# Shaping a nanobody to a loop and its flanking helices

The surface this nanobody covers belongs to a Death-on-curing family protein from Bacillota. In the middle is a loop presenting a valine and a phenylalanine, and around it are helices with polar and charged side chains.

The target sequence: MTRYLTPEEIIAINLQVIREFSPNEQAGVRAPELLDSALNRPRQSVFGQDAYPTIYDKAAALFESLVQNHPFHNANKRTAFLALLQFLSYNGYTFMMEPKQAEDFVVDVVNHKYAFEEIVGALRRHAGRR

The starting nanobody: QVQLQESGGGLVQAGGSLRLSCAASAALFSTSHMGWYRQAPGKERAAAAAATTDGRTLAADSVKGRFTISRDNAKNTVYLQMNSLKPEDTAVYYCAAERVENPGKIYWGQGTQVTVSS

The two are predicted to dock like this:
């Protein structure tokens, strides 16, 4: 059974990131509807079937939507990446990517350089079961 | 008012190919997951393939690798490319739309007959 992030959990991540790395920037939700959309995307069904059947599919959907929807005032990229790691961890997966490679990956997703299935592929290559 | 219109059905030999098209109204298409169901004689209507609004595709195990669904957003049209057809693929094929905001409510086309002879 999949463990999904709650709005409260992801808001807490954003607050922590702001406090730790950019304390002078405004924290919190800029666009609640865009946050809700990102958090619910992994749960969607299509004609009664799971639209995102694997943990990799769900993680990619969450991450892409958070990165591209920009639901927070600040720290959207860092918040989205930490949310990705937390989601994978809750579901028994560990993400392993060198820090520089991870930065480039996040930036490329922000810049729409990956199709969705390429994001899934990257997660499959770099995340494994614990 | 017709919201979904299928075309491209017909008679084809086993091993052959056929491409179904479904034109939808712009309002319905842009807000919907699109799909194809089929109903073989004496059987319940069953999902064959689906394409989400964001471009993911799904296929039933019985047609994986043989059927490919695609969306053309500029033409508000969804296609089903059917290859390596078998007699058991004989059915009425229905275009379907499910609006993202109304899960479980399915808009149906009129259906198009596909007959695969041995």
């Amino acid at each position: 059974m999949t463990r999904y992030l709650t709005p409260e959990e992801i808001i807490a991540i954003n607050l922590q990131v702001i406090r730790e790395f950019s304390p002078n920037e405004q924290a919190g939700v800029r666009a609640p509807e865009l946050l809700d959309s990102a958090l619910n995307r992994p749960r969607q069904s299509v004609f009664g079937q799971d639209a995102y059947p694997t943990i990799y599919d769900k993680a990619a959907a969450l991450f892409e939507s958070l990165v591209q929807n920009h639901p927070f005032h600040n720290a959207n990229k860092r918040t989205a990446f930490l949310a990705l790691l937390q989601f994978l961890s809750y579901n028994g997966y560990t993400f392993m990517m060198e820090p520089k490679q991870a930065e480039d990956f996040v930036v490329d997703v922000v810049n729409h350089k990956y199709a969705f299935e390429e994001i899934v592929g990257a997660l499959r290559r770099h995340a494994g079961r614990r | 008012q017709v919201q979904l219109q299928e075309s491209g059905g017909g008679l084809v030999q086993a091993g052959g190919s056929l491409r179904l098209s479904c034109a939808a109204s712009a309002a319905l298409f842009s807000t919907s997951h699109m799909g194809w169901y089929r109903q073989a004689p004496g059987k319940e209507r069953a999902a064959a393939a689906a394409a989400t609004t964001d471009g993911r595709t799904l296929a039933a195990d019985s047609v994986k690798g043989r059927f490919t669904i695609s969306r053309d957003n500029a033409k508000n049209t969804v296609y089903l490319q059917m290859n390596s057809l078998k007699p058991e693929d004989t059915a009425v094929y229905y275009c379907a739309a499910e609006r993202v905001e109304n899960p479980g409510k399915i808009y149906w086309g009129q259906g198009t007959q596909v007959t695969v002879s041995s």

Residues are numbered sequentially along each chain, not by an antibody scheme. All structures and outcomes here are computed, and none is measured.

At the start, binder residues Y37, A50, A96, E98 and I106 surround target F47, while binder H33, T52 and L58 meet target V46. Binder D54 and R56 supply salt bridges. Each design is built on the best design so far and compared with it.

## CDR2 along the target's loop

The first replacement is L58F, at a CDR2 leucine that rests against target V46. Compared with the starting design, the variant is predicted to bind better. The phenylalanine keeps V46 and reaches target A51, and elsewhere binder V100 comes to lie against target Q44. A broader nonpolar side chain probably covers more of the loop. L58F is carried forward.

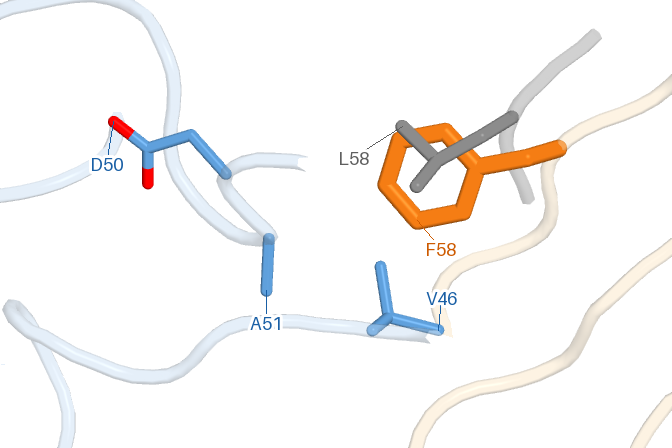
L58F near target V46, D50 and A51, with the old side chain gray, the new one orange and target residues blue. In every panel, a dashed line is a polar contact in that particular model; the text counts only contacts that most of the models share.

Next come D54E and R56T together. Binder D54 forms a salt bridge with target R41 and a hydrogen bond with target Y52. Binder R56 pairs with target D57 and E117, hydrogen-bonds to the A51 backbone and leans on Y52 and F116. With both replacements, predicted binding declines sharply, and no reliable pose emerges. Threonine lacks arginine's charge and reach, and glutamate may overshoot aspartate's partners, but the two effects cannot be separated. Neither is kept.

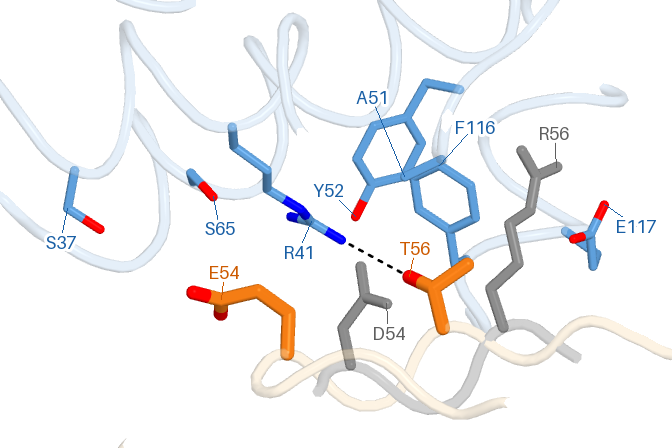
D54E and R56T, with target residues including R41, Y52, F116 and E117.

## CDR1 and CDR3 beside target Q44

H33Y replaces a CDR1 histidine that, in the best design so far, touches target V46 and hydrogen-bonds to Q44 and the S45 backbone. Bearing this replacement, the binder is predicted to bind far less strongly, and its placement becomes uncertain. In this setting, the longer tyrosine probably cannot reproduce histidine's hydrogen bonds. H33 stays.

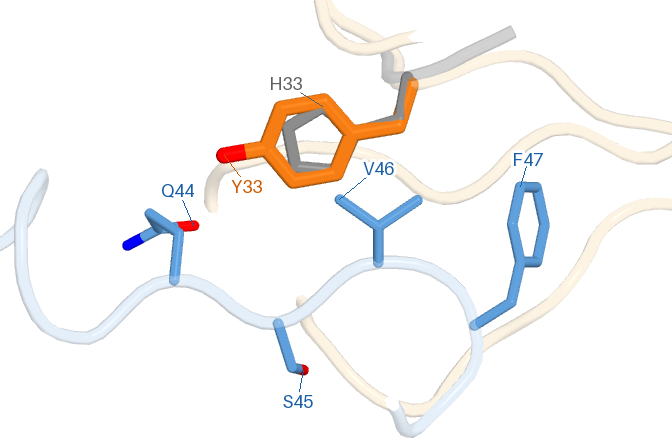
H33Y beside target Q44, S45, V46 and F47.

V100A shortens the CDR3 valine that lies against target Q44. The variant's modelled grip is looser than before. Alanine only grazes Q44, and binder F58 loses its contact with target V46. With the binder seated this way, valine's extra bulk seems to help steady the interface, so it is retained.

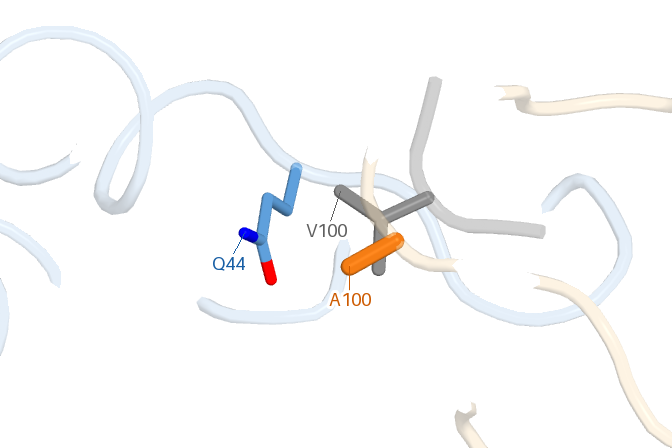
V100A next to target Q44.

H33D puts an acid in place of the histidine that meets target Q44, S45 and V46. This greatly decreases the binder's predicted affinity, leaving no trustworthy pose. Aspartate has no ring to lay against V46, and burying its charge there is likely to be costly. It is dropped.

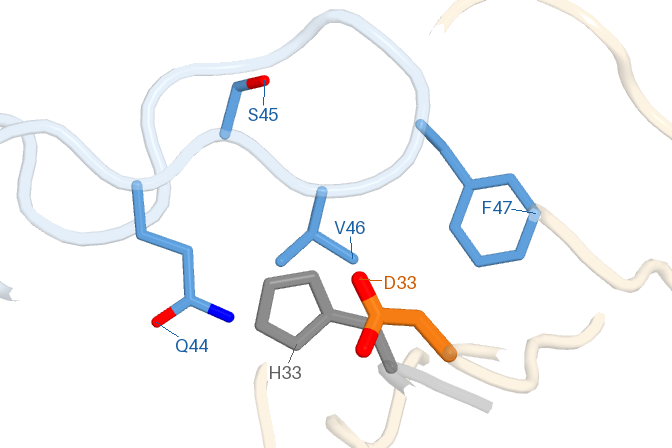
H33D with target Q44, S45, V46 and F47.

## CDR2 positions 54 and 58

D54T and F58D arrive together, changing the aspartate that binds target R41 and Y52 and the ring that covers target V46 and A51. Against the best design so far, predicted binding is judged far worse. The pair has no dependable pose. It removes a salt-bridging charge and puts a new charge against a nonpolar patch, and either could be responsible. Both are discarded.

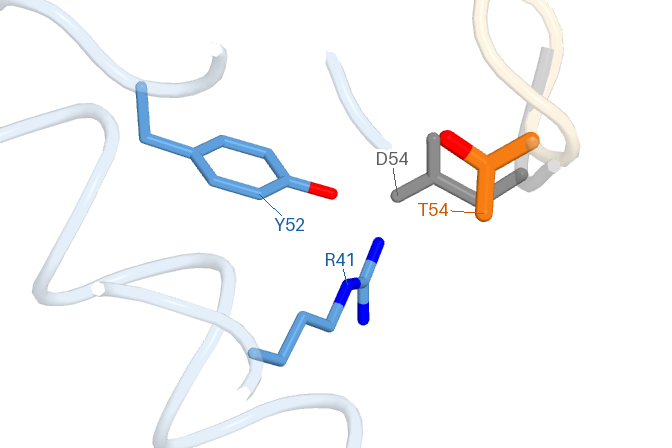
D54T near target R41 and Y52.

F58H offers a different ring to target V46 and A51, where the phenylalanine sits. When it is introduced, computed binding falls steeply and the binder finds no convincing placement. Histidine is smaller and more polar. With leucine workable and phenylalanine preferred, this position seems to need a hydrophobic surface more than a ring as such. F58 remains.

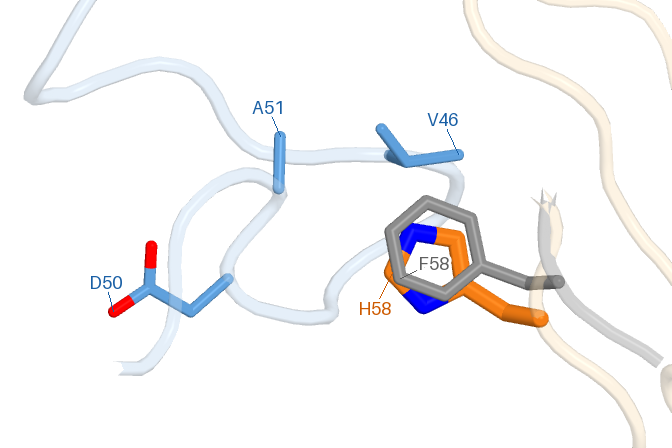
F58H by target V46, D50 and A51.

## CDR3 and target F47

K105R changes a CDR3 lysine that has no lasting contact with the target. Bearing arginine, the binder is expected to bind with about the same strength. The new side chain also makes no steady contact, which probably explains why this exchange of positive residues matters so little. The lysine stays.

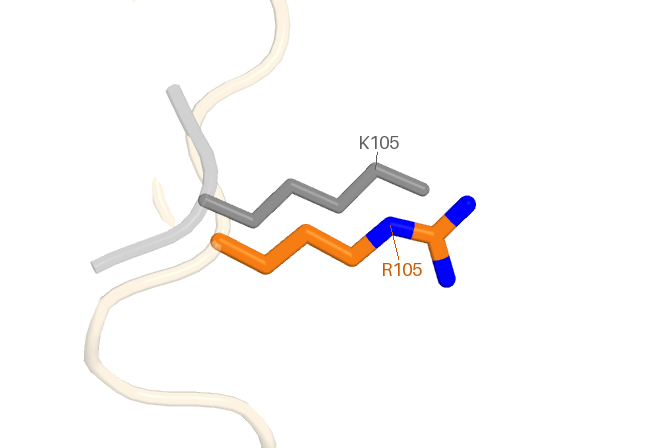
K105R, with no target residue close enough to be drawn.

E98D trims a glutamate that lies against target F47 and hydrogen-bonds to its backbone. The variant's predicted grip is much looser, and its pose is unresolved. Aspartate has the same charge but one less methylene, so it may fall short of the backbone while offering less surface to the ring. It is not adopted.

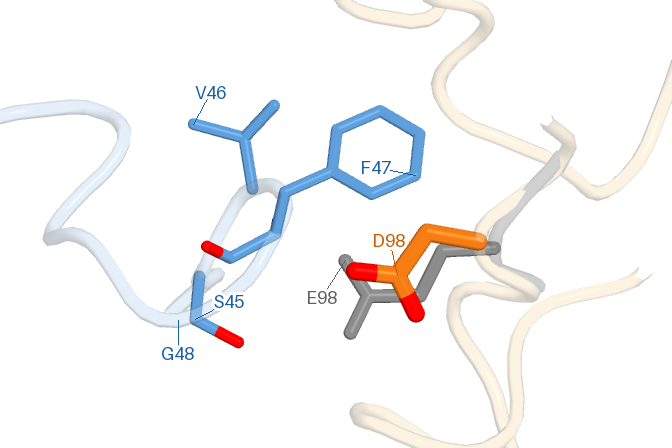
E98D laid onto the earlier design's pose, with target S45, V46, F47 and G48.

## The side chains around target V46 and F47

T52N and R56K are made together. Binder T52 touches target V46, and binder R56 links target A51, Y52, D57, F116 and E117. The pair strongly decreases predicted affinity and yields no credible pose. Lysine keeps the charge but lacks arginine's flat, many-donor head, while asparagine is a more polar neighbor for V46. Either may contribute, and neither is carried on.

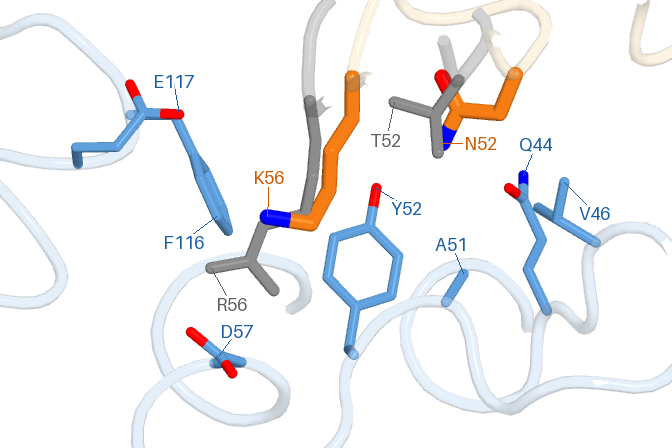
T52N and R56K, with target residues including V46, Y52, D57 and E117.

A97I enlarges a CDR3 alanine that only brushes target F47. Compared with the best design so far, its binding is predicted to be worse. Isoleucine is just as marginal a neighbor to F47, so the contacts do not explain the loss. A97 is retained.

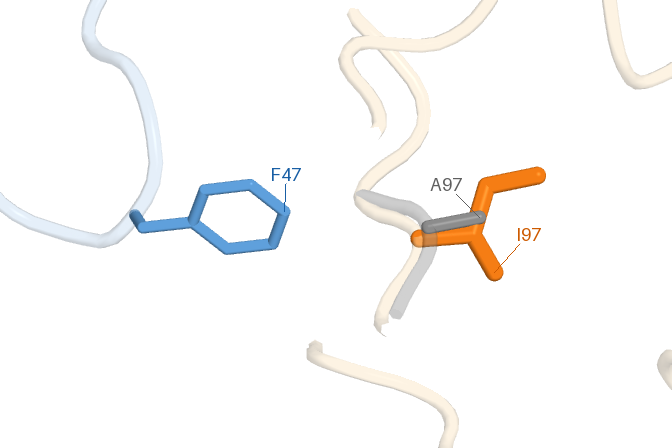
A97I near target F47.

T52Y sets an aromatic ring where the binder's small threonine meets target V46. With it in place, modelled binding declines heavily, and no pose can be trusted. There is probably too little room for tyrosine between CDR2 and the target's loop. The threonine stays.

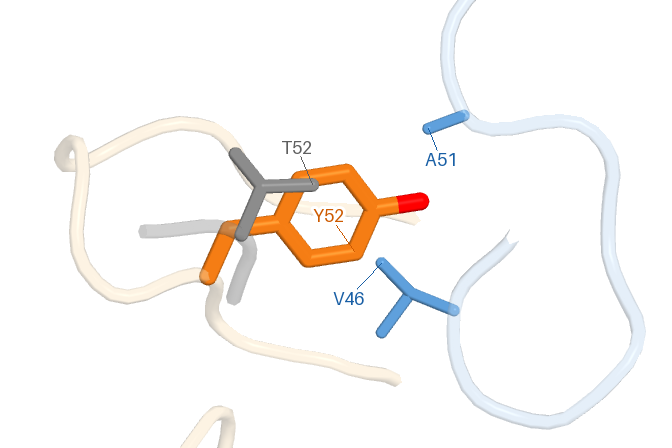
Binder replacement T52Y beside target V46 and A51.

T52W changes the same threonine, still against target V46, to tryptophan. Bearing it, the binder is predicted to bind much less strongly, again without a well-defined placement. Both aromatic results fit a cramped site better suited to a compact residue. This design is also set aside.

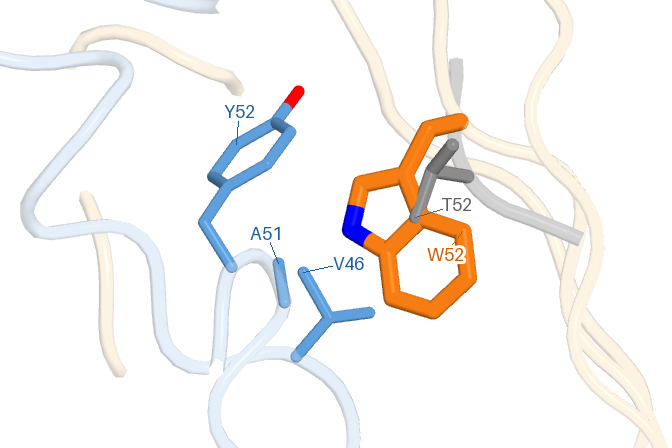
Binder replacement T52W with target V46, A51 and Y52.

## CDR1 and CDR3 across the loop and helix

H33Y and I106K are combined. Binder H33 holds target Q44, S45 and V46, and binder I106 rests against target F47. The variant's predicted grip is far tighter than before.

The pose shifts. Y33 touches V46 without histidine's hydrogen bonds, and K106 has no stable target contact. Binder A47 now meets target F47, and binder D54 nestles against target Y52 and F116. Three other contacts go: binder T52 with target V46, binder R56 with target F116, and binder A96 with target F47.

H33Y alone fared badly, so its effect depends on position 106. Perhaps releasing isoleucine's hold on F47 lets the binder settle where tyrosine fits. I106K is never tested alone, so the gain belongs to the pair, and both are carried forward.

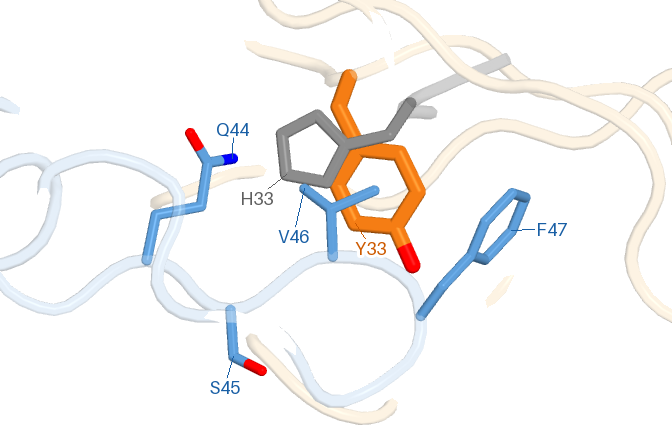
H33Y, from the design that also carries I106K, with target Q44, S45, V46 and F47.

V100A is now made in the shifted pose, where the valine lies against target S37, N40 and R41 on a helix. Here the replacement increases the binder's predicted affinity. Alanine keeps the S37 contact, and its backbone hydrogen-bonds to N40. A smaller side chain may let CDR3 approach the helix more closely, whereas in the earlier pose the same trim cost contact with Q44. V100A is kept.

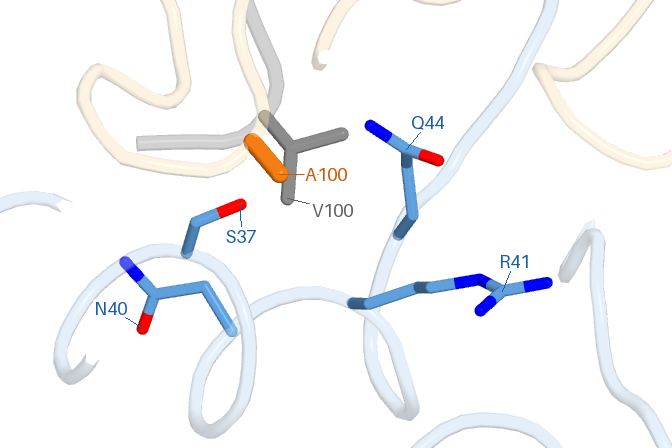
V100A among target S37, N40, R41 and Q44.

## What this target wants from a binder

The best design overall carries H33Y, L58F, V100A and I106K. It is predicted to bind far better than the start, with a confidently modelled interface.

Its sequence: QVQLQESGGGLVQAGGSLRLSCAASAALFSTSYMGWYRQAPGKERAAAAAATTDGRTFAADSVKGRFTISRDNAKNTVYLQMNSLKPEDTAVYYCAAERAENPGKKYWGQGTQVTVSS

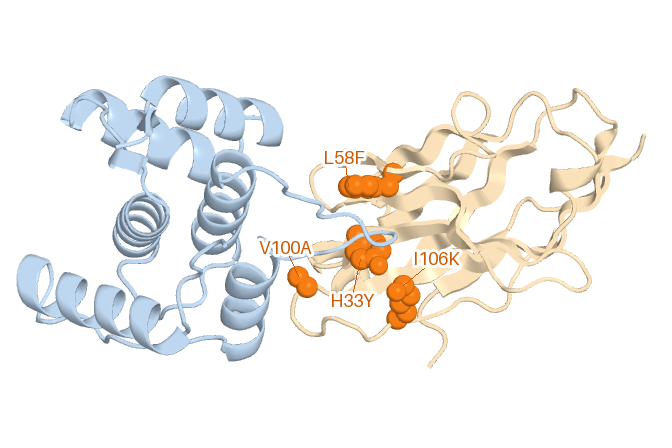
The final complex, with the target pale blue, the binder pale orange and side chains that differ from the start as orange spheres.

The predictions favor hydrophobic cover for the target's loop. Binder Y33 and F58 meet target V46, and binder Y37, A47, A50 and F58 surround target F47. Phenylalanine is the preferred residue tried at position 58, where it also reaches target Q49 and A51. Tyrosine at 33 is favored only alongside K106.

Next to that patch, they favor keeping the charged pair: binder D54 for target R41 and Y52, and binder R56 for target D57 and E117. Every design that alters either fares far worse, although each carries a second replacement.

Along the helix, the final pose favors a small residue at binder position 100, whose backbone reaches target N40. Binder T31 and E101 add contacts with target S37, and E101 also touches D36.

The predictions argue against an acid at binder position 33, histidine at 58, large aromatics at 52, isoleucine at 97 and a shortened acid at 98. All of these were tested before the pose shifted, and as position 100 shows, a preference can reverse when the binder sits differently.